Sequence edits to a minibinder against HrpV

The target is the type III secretion protein HrpV from Pseudomonas.

Target sequence: MKQVSQKLAFYEHVAAERSAVWPVASGVTFVSRREHQDWGIALHVESLAMSPEQLRNALERRFVESDRYSDYFLFLNVQQDFVVWHASPDVEGVGDSLDDICREQLQLAGLGHLQS

Starting binder sequence: MSEETRKKVDAMFEEAKKNVEEGNKEGDFYAVVEAIMKLQNGFSFYKDEFTEEDKEELKARVRALLNQ

Predicted starting complex, target first:
């Protein structure tokens, strides 16, 4: 799996439906991968980077703002990392849409300060 | 929401309640979190069927499970 260090390189991999990993902070990584039948973006937050209180707050944001986050899916992987999934959009205008998705994933996780 | 959708939603809440109770009994915070995540992901299949009143009901019920 290819590791990239720049958001535009990551978005190119997502648009091409190619696997990629984009670490954006300690314990915080975007992953381009297939989930079920769809390609998309998974934000992974390691358990050490996210307190139980932060995790509860993320769950609450997801259901309080359900219209905003209706296409964002939450789960824990086998390492108990917090994962926010969203399928990639249509190819047209994909760069702006991917930027919005990554921003929303960070906001949902309470990590909006990492956006740059 | 329709009567058919309510039955499915209520079944999802019953399963989540059982899993939350078991997780709390064993002191397993992540099992509780997973039960609530699974419940919320399940709502996505019915998102277009919920009125604003339904959404407030579902929010209150989810919060009750989380704080139980």

All structures and binding effects described here are computed predictions, and none has been measured.

1. The first step changes the binder's Q to E at position 40, E to L at 52 and V to D at 62. Q40 hydrogen-bonds to the backbone of target L59 and rests against target R62 and F63; E52 lies near the like charge of target D67, and V62 touches target F63. Predicted binding goes down. E40 forms a salt bridge with target R62, L52 has no stable partner, and D62 stays against target F63. Two carboxylates beside that aromatic ring probably cost more than the salt bridge repays. The starting sequence remains the working design.

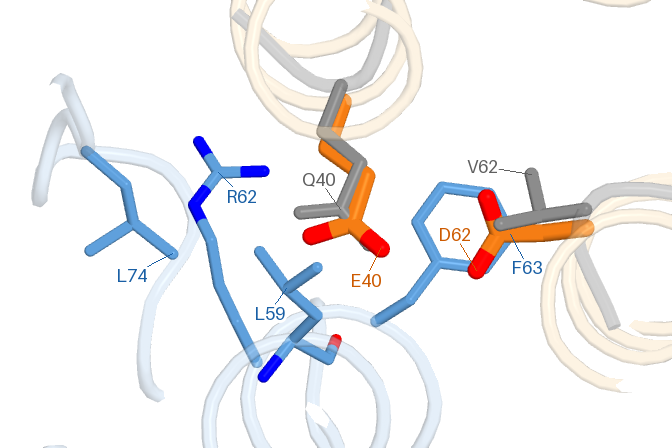
Q to E at position 40 and V to D at 62, with old side chains gray, new ones orange, and target L59, R62, F63 and L74 blue. In every panel, a dashed line is a polar contact in that particular model; the text follows the consensus of the predictions, so the two can differ.

2. The edits are K to R at position 47, K to M at 59 and N to Q at 67. K47 pairs with target D71, K59 grazes target F63 and V64, and N67 hydrogen-bonds to target R56. In short, binding is likely much worse. M59 settles against target F63 and V64, but R47 exchanges its salt bridge for contact with target S70, and Q67 disengages. The lost polar interactions seem to outweigh the added packing.

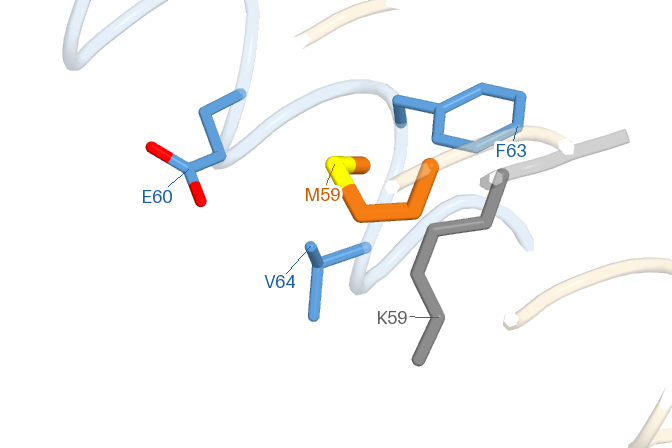
K to M at position 59, with target E60, F63 and V64.

3. This step changes N to F at position 41 and L to D at 66. N41, in the second helix, touches target F73 and hydrogen-bonds to the backbone of target L74; L66, in the third, meets target R56 through packing and a backbone hydrogen bond. In the calculations, the pair appears to compromise binding severely. The variant cannot be placed reliably on the target, so no contacts explain the result, although a phenylalanine side chain cannot hydrogen-bond as asparagine does.

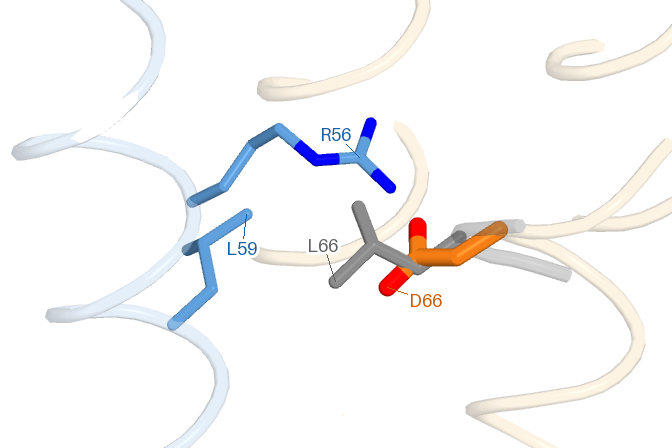
L to D at position 66, laid onto the earlier design's pose, with target R56 and L59.

4. The edits are Y to F at position 30, L to K at 66 and N to G at 67. Y30 lies against target L55, L76 and Q80, while L66 and N67 both engage target R56. Modelled in complex with the target, the variant is seemingly a weaker binder. F30 keeps the same neighbours and K66 pairs with target E60, but neither K66 nor G67 holds target R56. Releasing that arginine is a plausible cause.

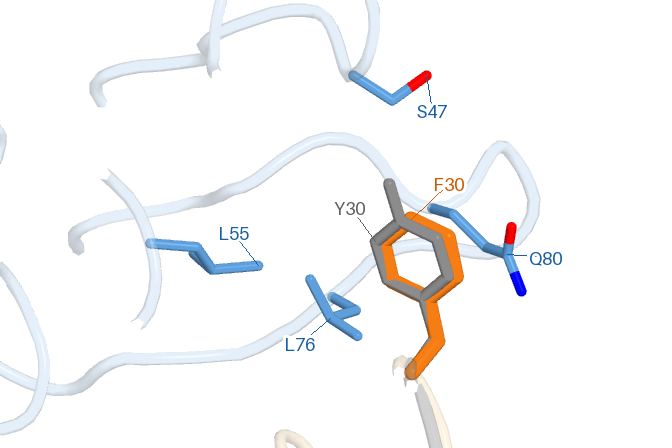
Y to F at position 30, with target S47, L55, L76 and Q80.

5. Next come Q to L at position 40 and R to Q at 63. Both original residues touch target F63, and Q40 also reaches target L59 and R62. With these edits introduced, predicted affinity rises sharply. L40 lies against target R62 and F63, with a backbone hydrogen bond to the arginine, and Q63 maintains contact with the ring. Leucine probably suits this largely nonpolar patch better than an amide or carboxylate, though either edit may contribute. Both enter the working design.

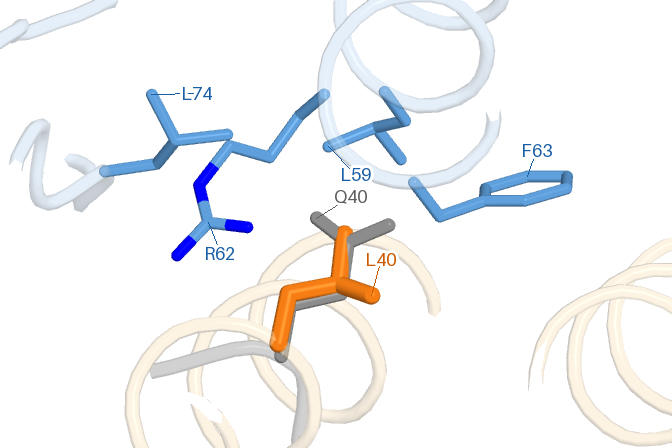
Q to L at position 40, with target L59, R62, F63 and L74.

6. The edits are F to Y at position 50, a loop site with no lasting target contact, and V to T at 62, which touches target F63. What happens to computed binding is that it goes up. Y50 stays out of the interface, T62 still meets target F63, and binder L66 gains packing against target R56 and E60, while binder F45 leaves target F73. Threonine preserves valine's size and may let the third helix settle differently, but the contacts give no clear cause. Both edits are carried forward.

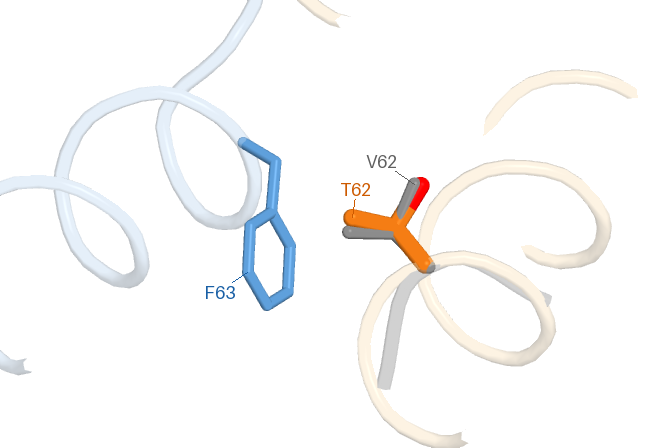
V to T at position 62, with target F63.

7. This step changes M to G at position 37 and K to E at 47. M37 sits among target L59, L74, F75, L76 and F82, and K47 forms a salt bridge with target D71. The prediction, briefly, is much worse binding. G37 only brushes target L59 and L74, and E47 lies near the like charge of target D67. An emptied hydrophobic pocket and electrostatic repulsion could each be responsible, and glycine may also loosen the helix.

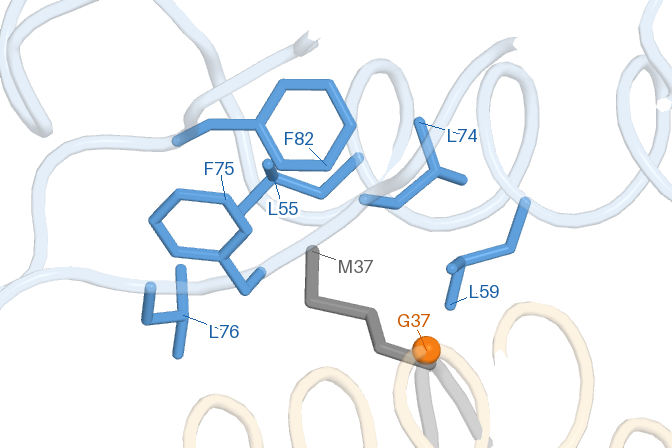
M to G at position 37, with target L55, L59, L74, F75, L76 and F82.

8. The edits are Y to L at position 30, Q to F at 63 and L to E at 66. Y30 contacts target L55, L76 and Q80, Q63 contacts target F63, and L66 spans target R56, E60 and F63. According to the model, the combination appears to impair binding. L30 no longer reaches target L55, the new phenylalanine meets target F63 and V64, and E66 sits beside target E60. Lost coverage and the adjacent negative charges probably outweigh the extra contact.

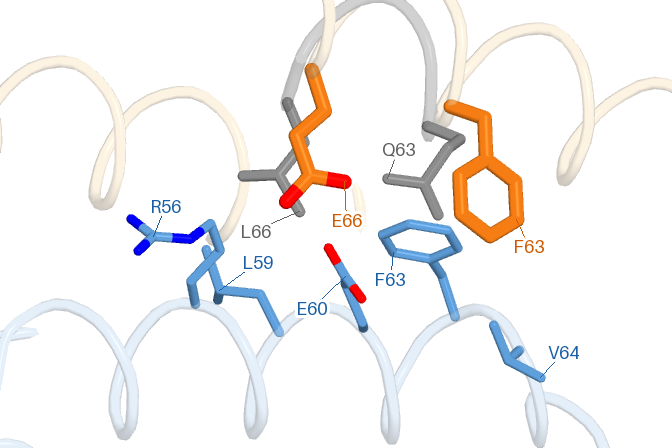
L to E at position 66 and Q to F at 63, with target R56, L59, E60, F63 and V64.

9. Two edits fall in the third helix: K to L at position 55 and Q to M at 63. K55 forms a salt bridge with target D67, and Q63 rests on target F63. The modelled variant is seemingly a far weaker binder. M63 preserves the ring contact, whereas the new leucine scarcely reaches target S66 and D67. Loss of the salt bridge is the likelier explanation, since leucine cannot complement an acidic side chain.

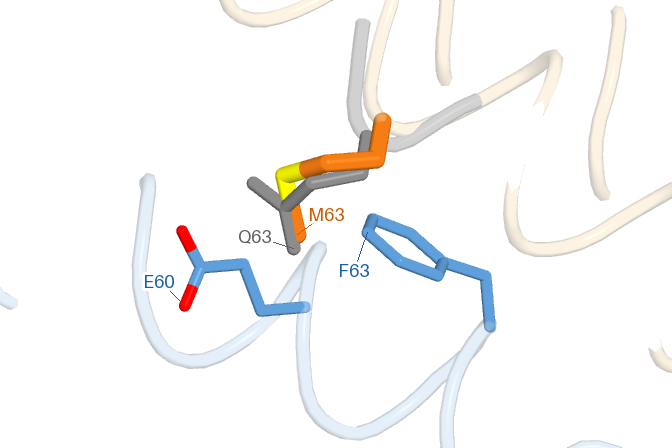
Q to M at position 63, with target E60 and F63.

10. The edits are F to N at position 29 and M to L at 37. F29 covers target P52 and L55, and M37 fills the pocket that includes target L59, L74 and F82. With both in place, expected affinity falls steeply. No dependable bound arrangement emerges, so any explanation is conjecture. Asparagine offers little hydrophobic surface, and branched leucine may fit poorly where flexible methionine is accommodated.

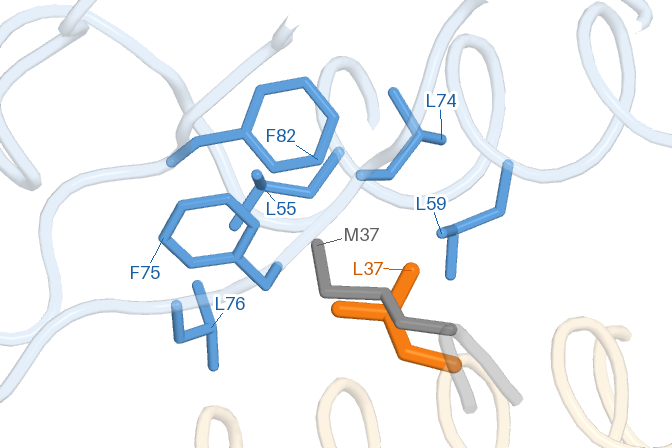
M to L at position 37, with target L55, L59, L74, F75, L76 and F82.

11. This step changes F to E at position 29 and N to F at 67. F29 lies over target P52 and L55, while N67 only skims target R56 in the current working design. Predicted binding goes down markedly. E29 retains target P52 but loses target L55, and F67 makes only glancing contact with target E60. A charged residue is probably a poor cover for this nonpolar patch, and the new ring adds little in return.

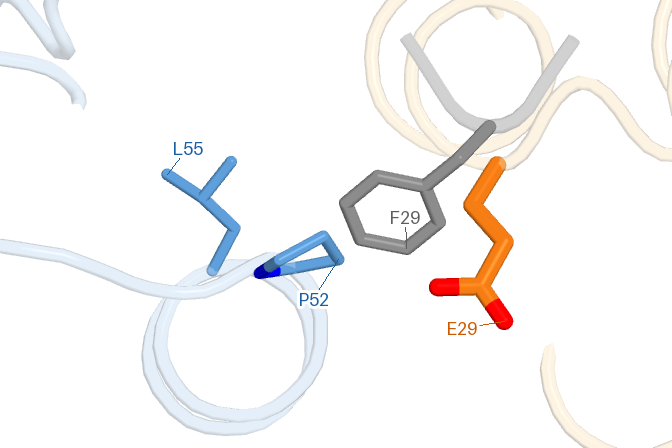
F to E at position 29, with target P52 and L55.

12. The edits are Y to F at position 30, M to I at 37 and T to M at 62. Y30 touches target L55, L76 and Q80, M37 occupies the hydrophobic pocket, and T62 meets target F63. In brief, much worse binding is expected. F30 trades target L55 for target S47, M62 stays on target F63, and I37 reaches only target L74 and F75. Binder N41 also loses its hold on target F73 and L74. Isoleucine, branched close to the backbone, may underfill the pocket and disturb the neighbouring helical turn.

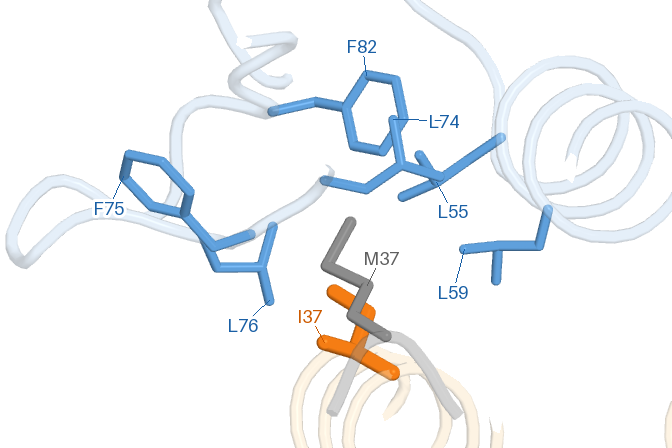
M to I at position 37, with target L55, L59, L74, F75, L76 and F82.

13. Next come E to K at position 15, V to A at 33 and F to L at 43. V33 touches target L55, L59 and L76, whereas E15 and F43 have no persistent target contact. In the calculations, these edits appear to boost binding. A33 touches only target L55, K15 and L43 remain unengaged, and binder F29 now reaches target R56, although binder L40 loses its backbone hydrogen bond. Small, helix-favouring alanine may help the second helix seat itself, but indirect effects of the other edits cannot be excluded. All three join the working design.

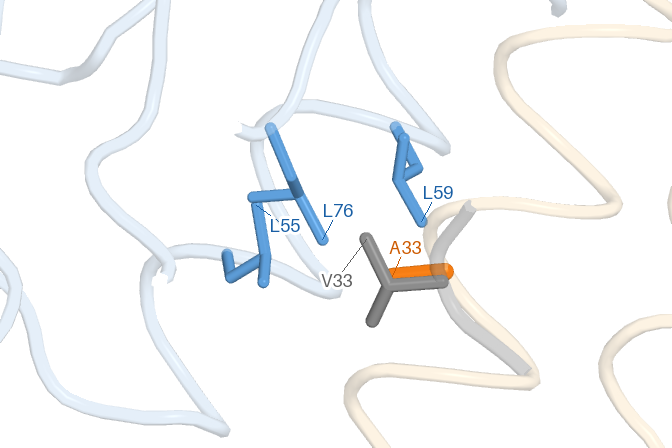
V to A at position 33, with target L55, L59 and L76.

14. The edits are F to P at position 29 and T to I at 62. F29 now spans target P52, L55 and R56, and T62 lies against target F63. In the modelled complex, the variant seems a weaker binder. I62 keeps its neighbour, but P29 touches target P52 alone. The likely cost is the surface that the large aromatic side chain previously covered.

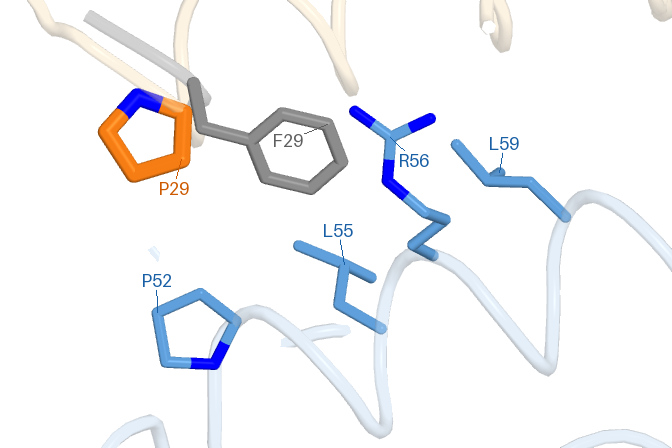
F to P at position 29, with target P52, L55, R56 and L59.

15. This step changes E to H at position 34 and N to H at 41. E34 grazes target L76, and N41 touches target F73 while hydrogen-bonding to the backbone of target L74. With the two histidines introduced, computed affinity falls. Both preserve those contacts, and binder Q63 gains a hydrogen bond to target E60, but binder S44 loses its bond to the backbone of target S70 and its packing against target F73. The bulkier H41 may displace this serine, one turn along the helix.

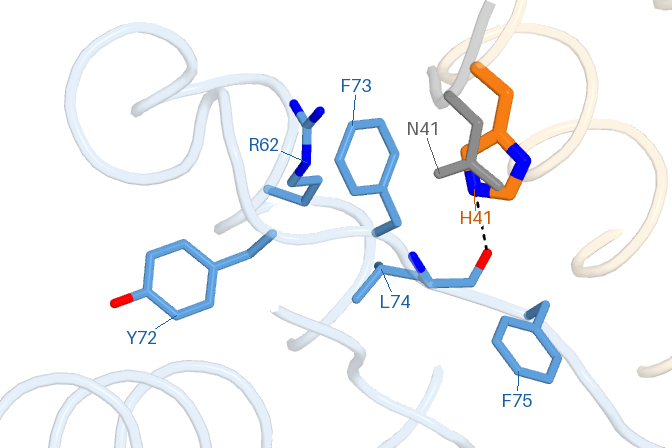
N to H at position 41, with target R62, Y72, F73, L74 and F75.

16. The edits are Y to F at position 30, against target L55, L76 and Q80, and L to Y at 66, against target R56, E60 and F63. Modelled binding goes down substantially. Both new residues keep those neighbours, and Y66 hydrogen-bonds to the backbone of target R56. Elsewhere, binder A33 leaves target L55, binder K55 loses packing against target D67, and binder N67 loses its bond to target R56. The larger ring at 66 may shift the binder, though the contacts only partly explain so large an effect.

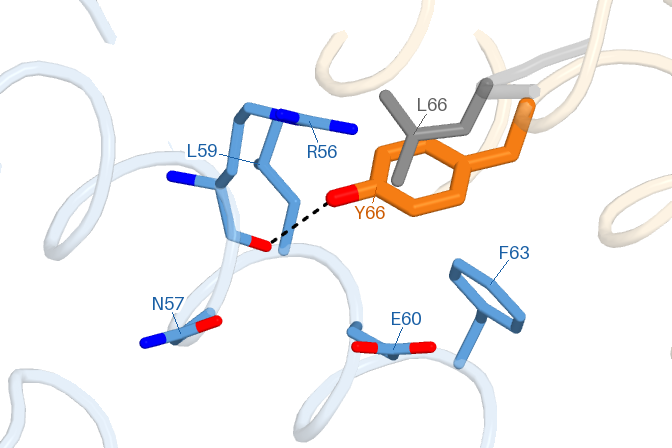
L to Y at position 66, with target R56, N57, L59, E60 and F63.

17. This step changes E to D at position 34 and L to P at 66. E34 makes marginal contact with target L76, while L66 lies across target R56, E60 and F63 and forms a backbone hydrogen bond to the arginine. Put briefly, the prediction is far worse binding. D34 remains marginal, P66 has no stable target contact, and binder N67 releases target R56. Proline probably distorts the end of the third helix as well as removing leucine's packing.

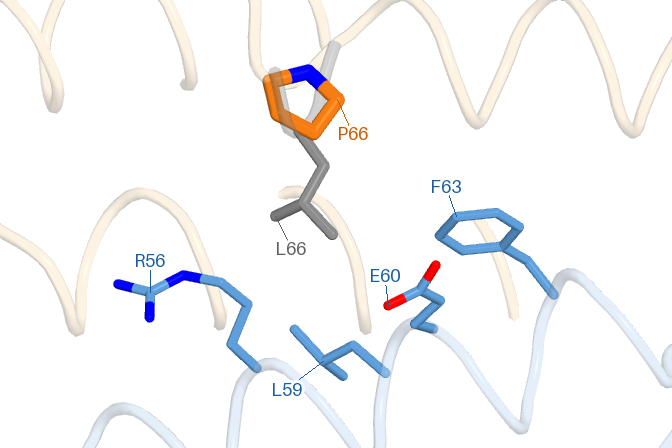
L to P at position 66, with target R56, L59, E60 and F63.

18. The edits are K to R at position 55, K to M at 59 and L to K at 66. K55 pairs with target D67, K59 touches target V64 and hydrogen-bonds to its backbone, and L66 covers target R56, E60 and F63. According to the model, the set appears to compromise binding greatly. R55 disengages, M59 lies against target F63, and K66 has only a salt bridge with target E60. These new contacts seem insufficient to replace three attachments along the third helix.

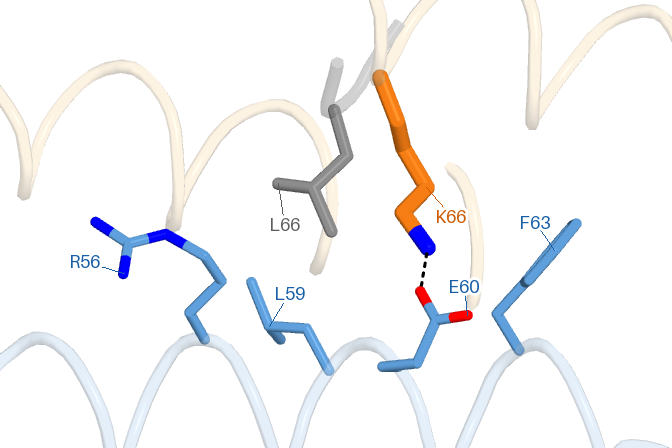
L to K at position 66, with target R56, L59, E60 and F63.

The best design overall is the working design from step 13, which is predicted to bind far better than the start. It combines the edits of steps 5, 6 and 13, and so carries K15, A33, L40, L43, Y50, T62 and Q63.

Final binder sequence: MSEETRKKVDAMFEKAKKNVEEGNKEGDFYAVAEAIMKLLNGLSFYKDEYTEEDKEELKARTQALLNQ

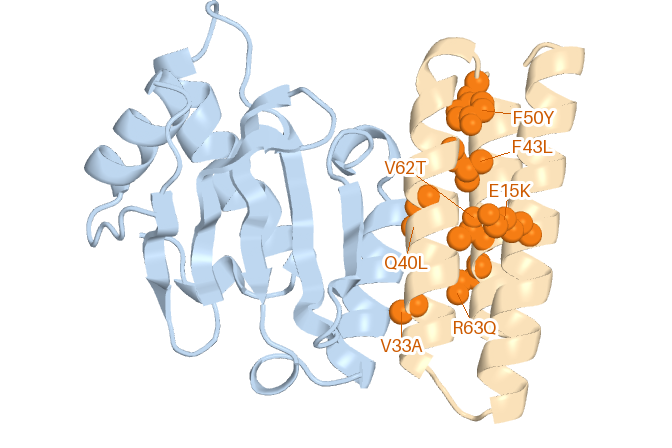
The whole final complex, with the target pale blue, the binder pale orange, and side chains that differ from the start as orange spheres.

The predictions favor a binder whose second helix covers the target's hydrophobic surface with closely fitted side chains. These are F29 over target P52 and L55, Y30 against target L55 and L76, flexible M37 in the pocket between target L59 and the strand residues L74 to L76, and L40 beside target R62 and F63. Alanine suffices at binder position 33, while compact T62 and neutral Q63 suit the edge of target F63. Because every step combines edits, these individual preferences remain inferences.

Around that core, the predictions favor small polar residues, binder N41 and S44, that hydrogen-bond to the target backbone. They also favor lysines at binder positions 47, 55 and 59, facing target D71, D67 and the V64 backbone respectively, and binder L66 and N67 against target R56. The changes to avoid are those that accompany weaker predicted binding: acids beside target F63, loss of the ring at 29 or the tyrosine at 30, a shortened or branched side chain at 37, a bulkier one at 41 or 62, replacement of the interface lysines even by arginine, and a charged residue, tyrosine or proline at 66.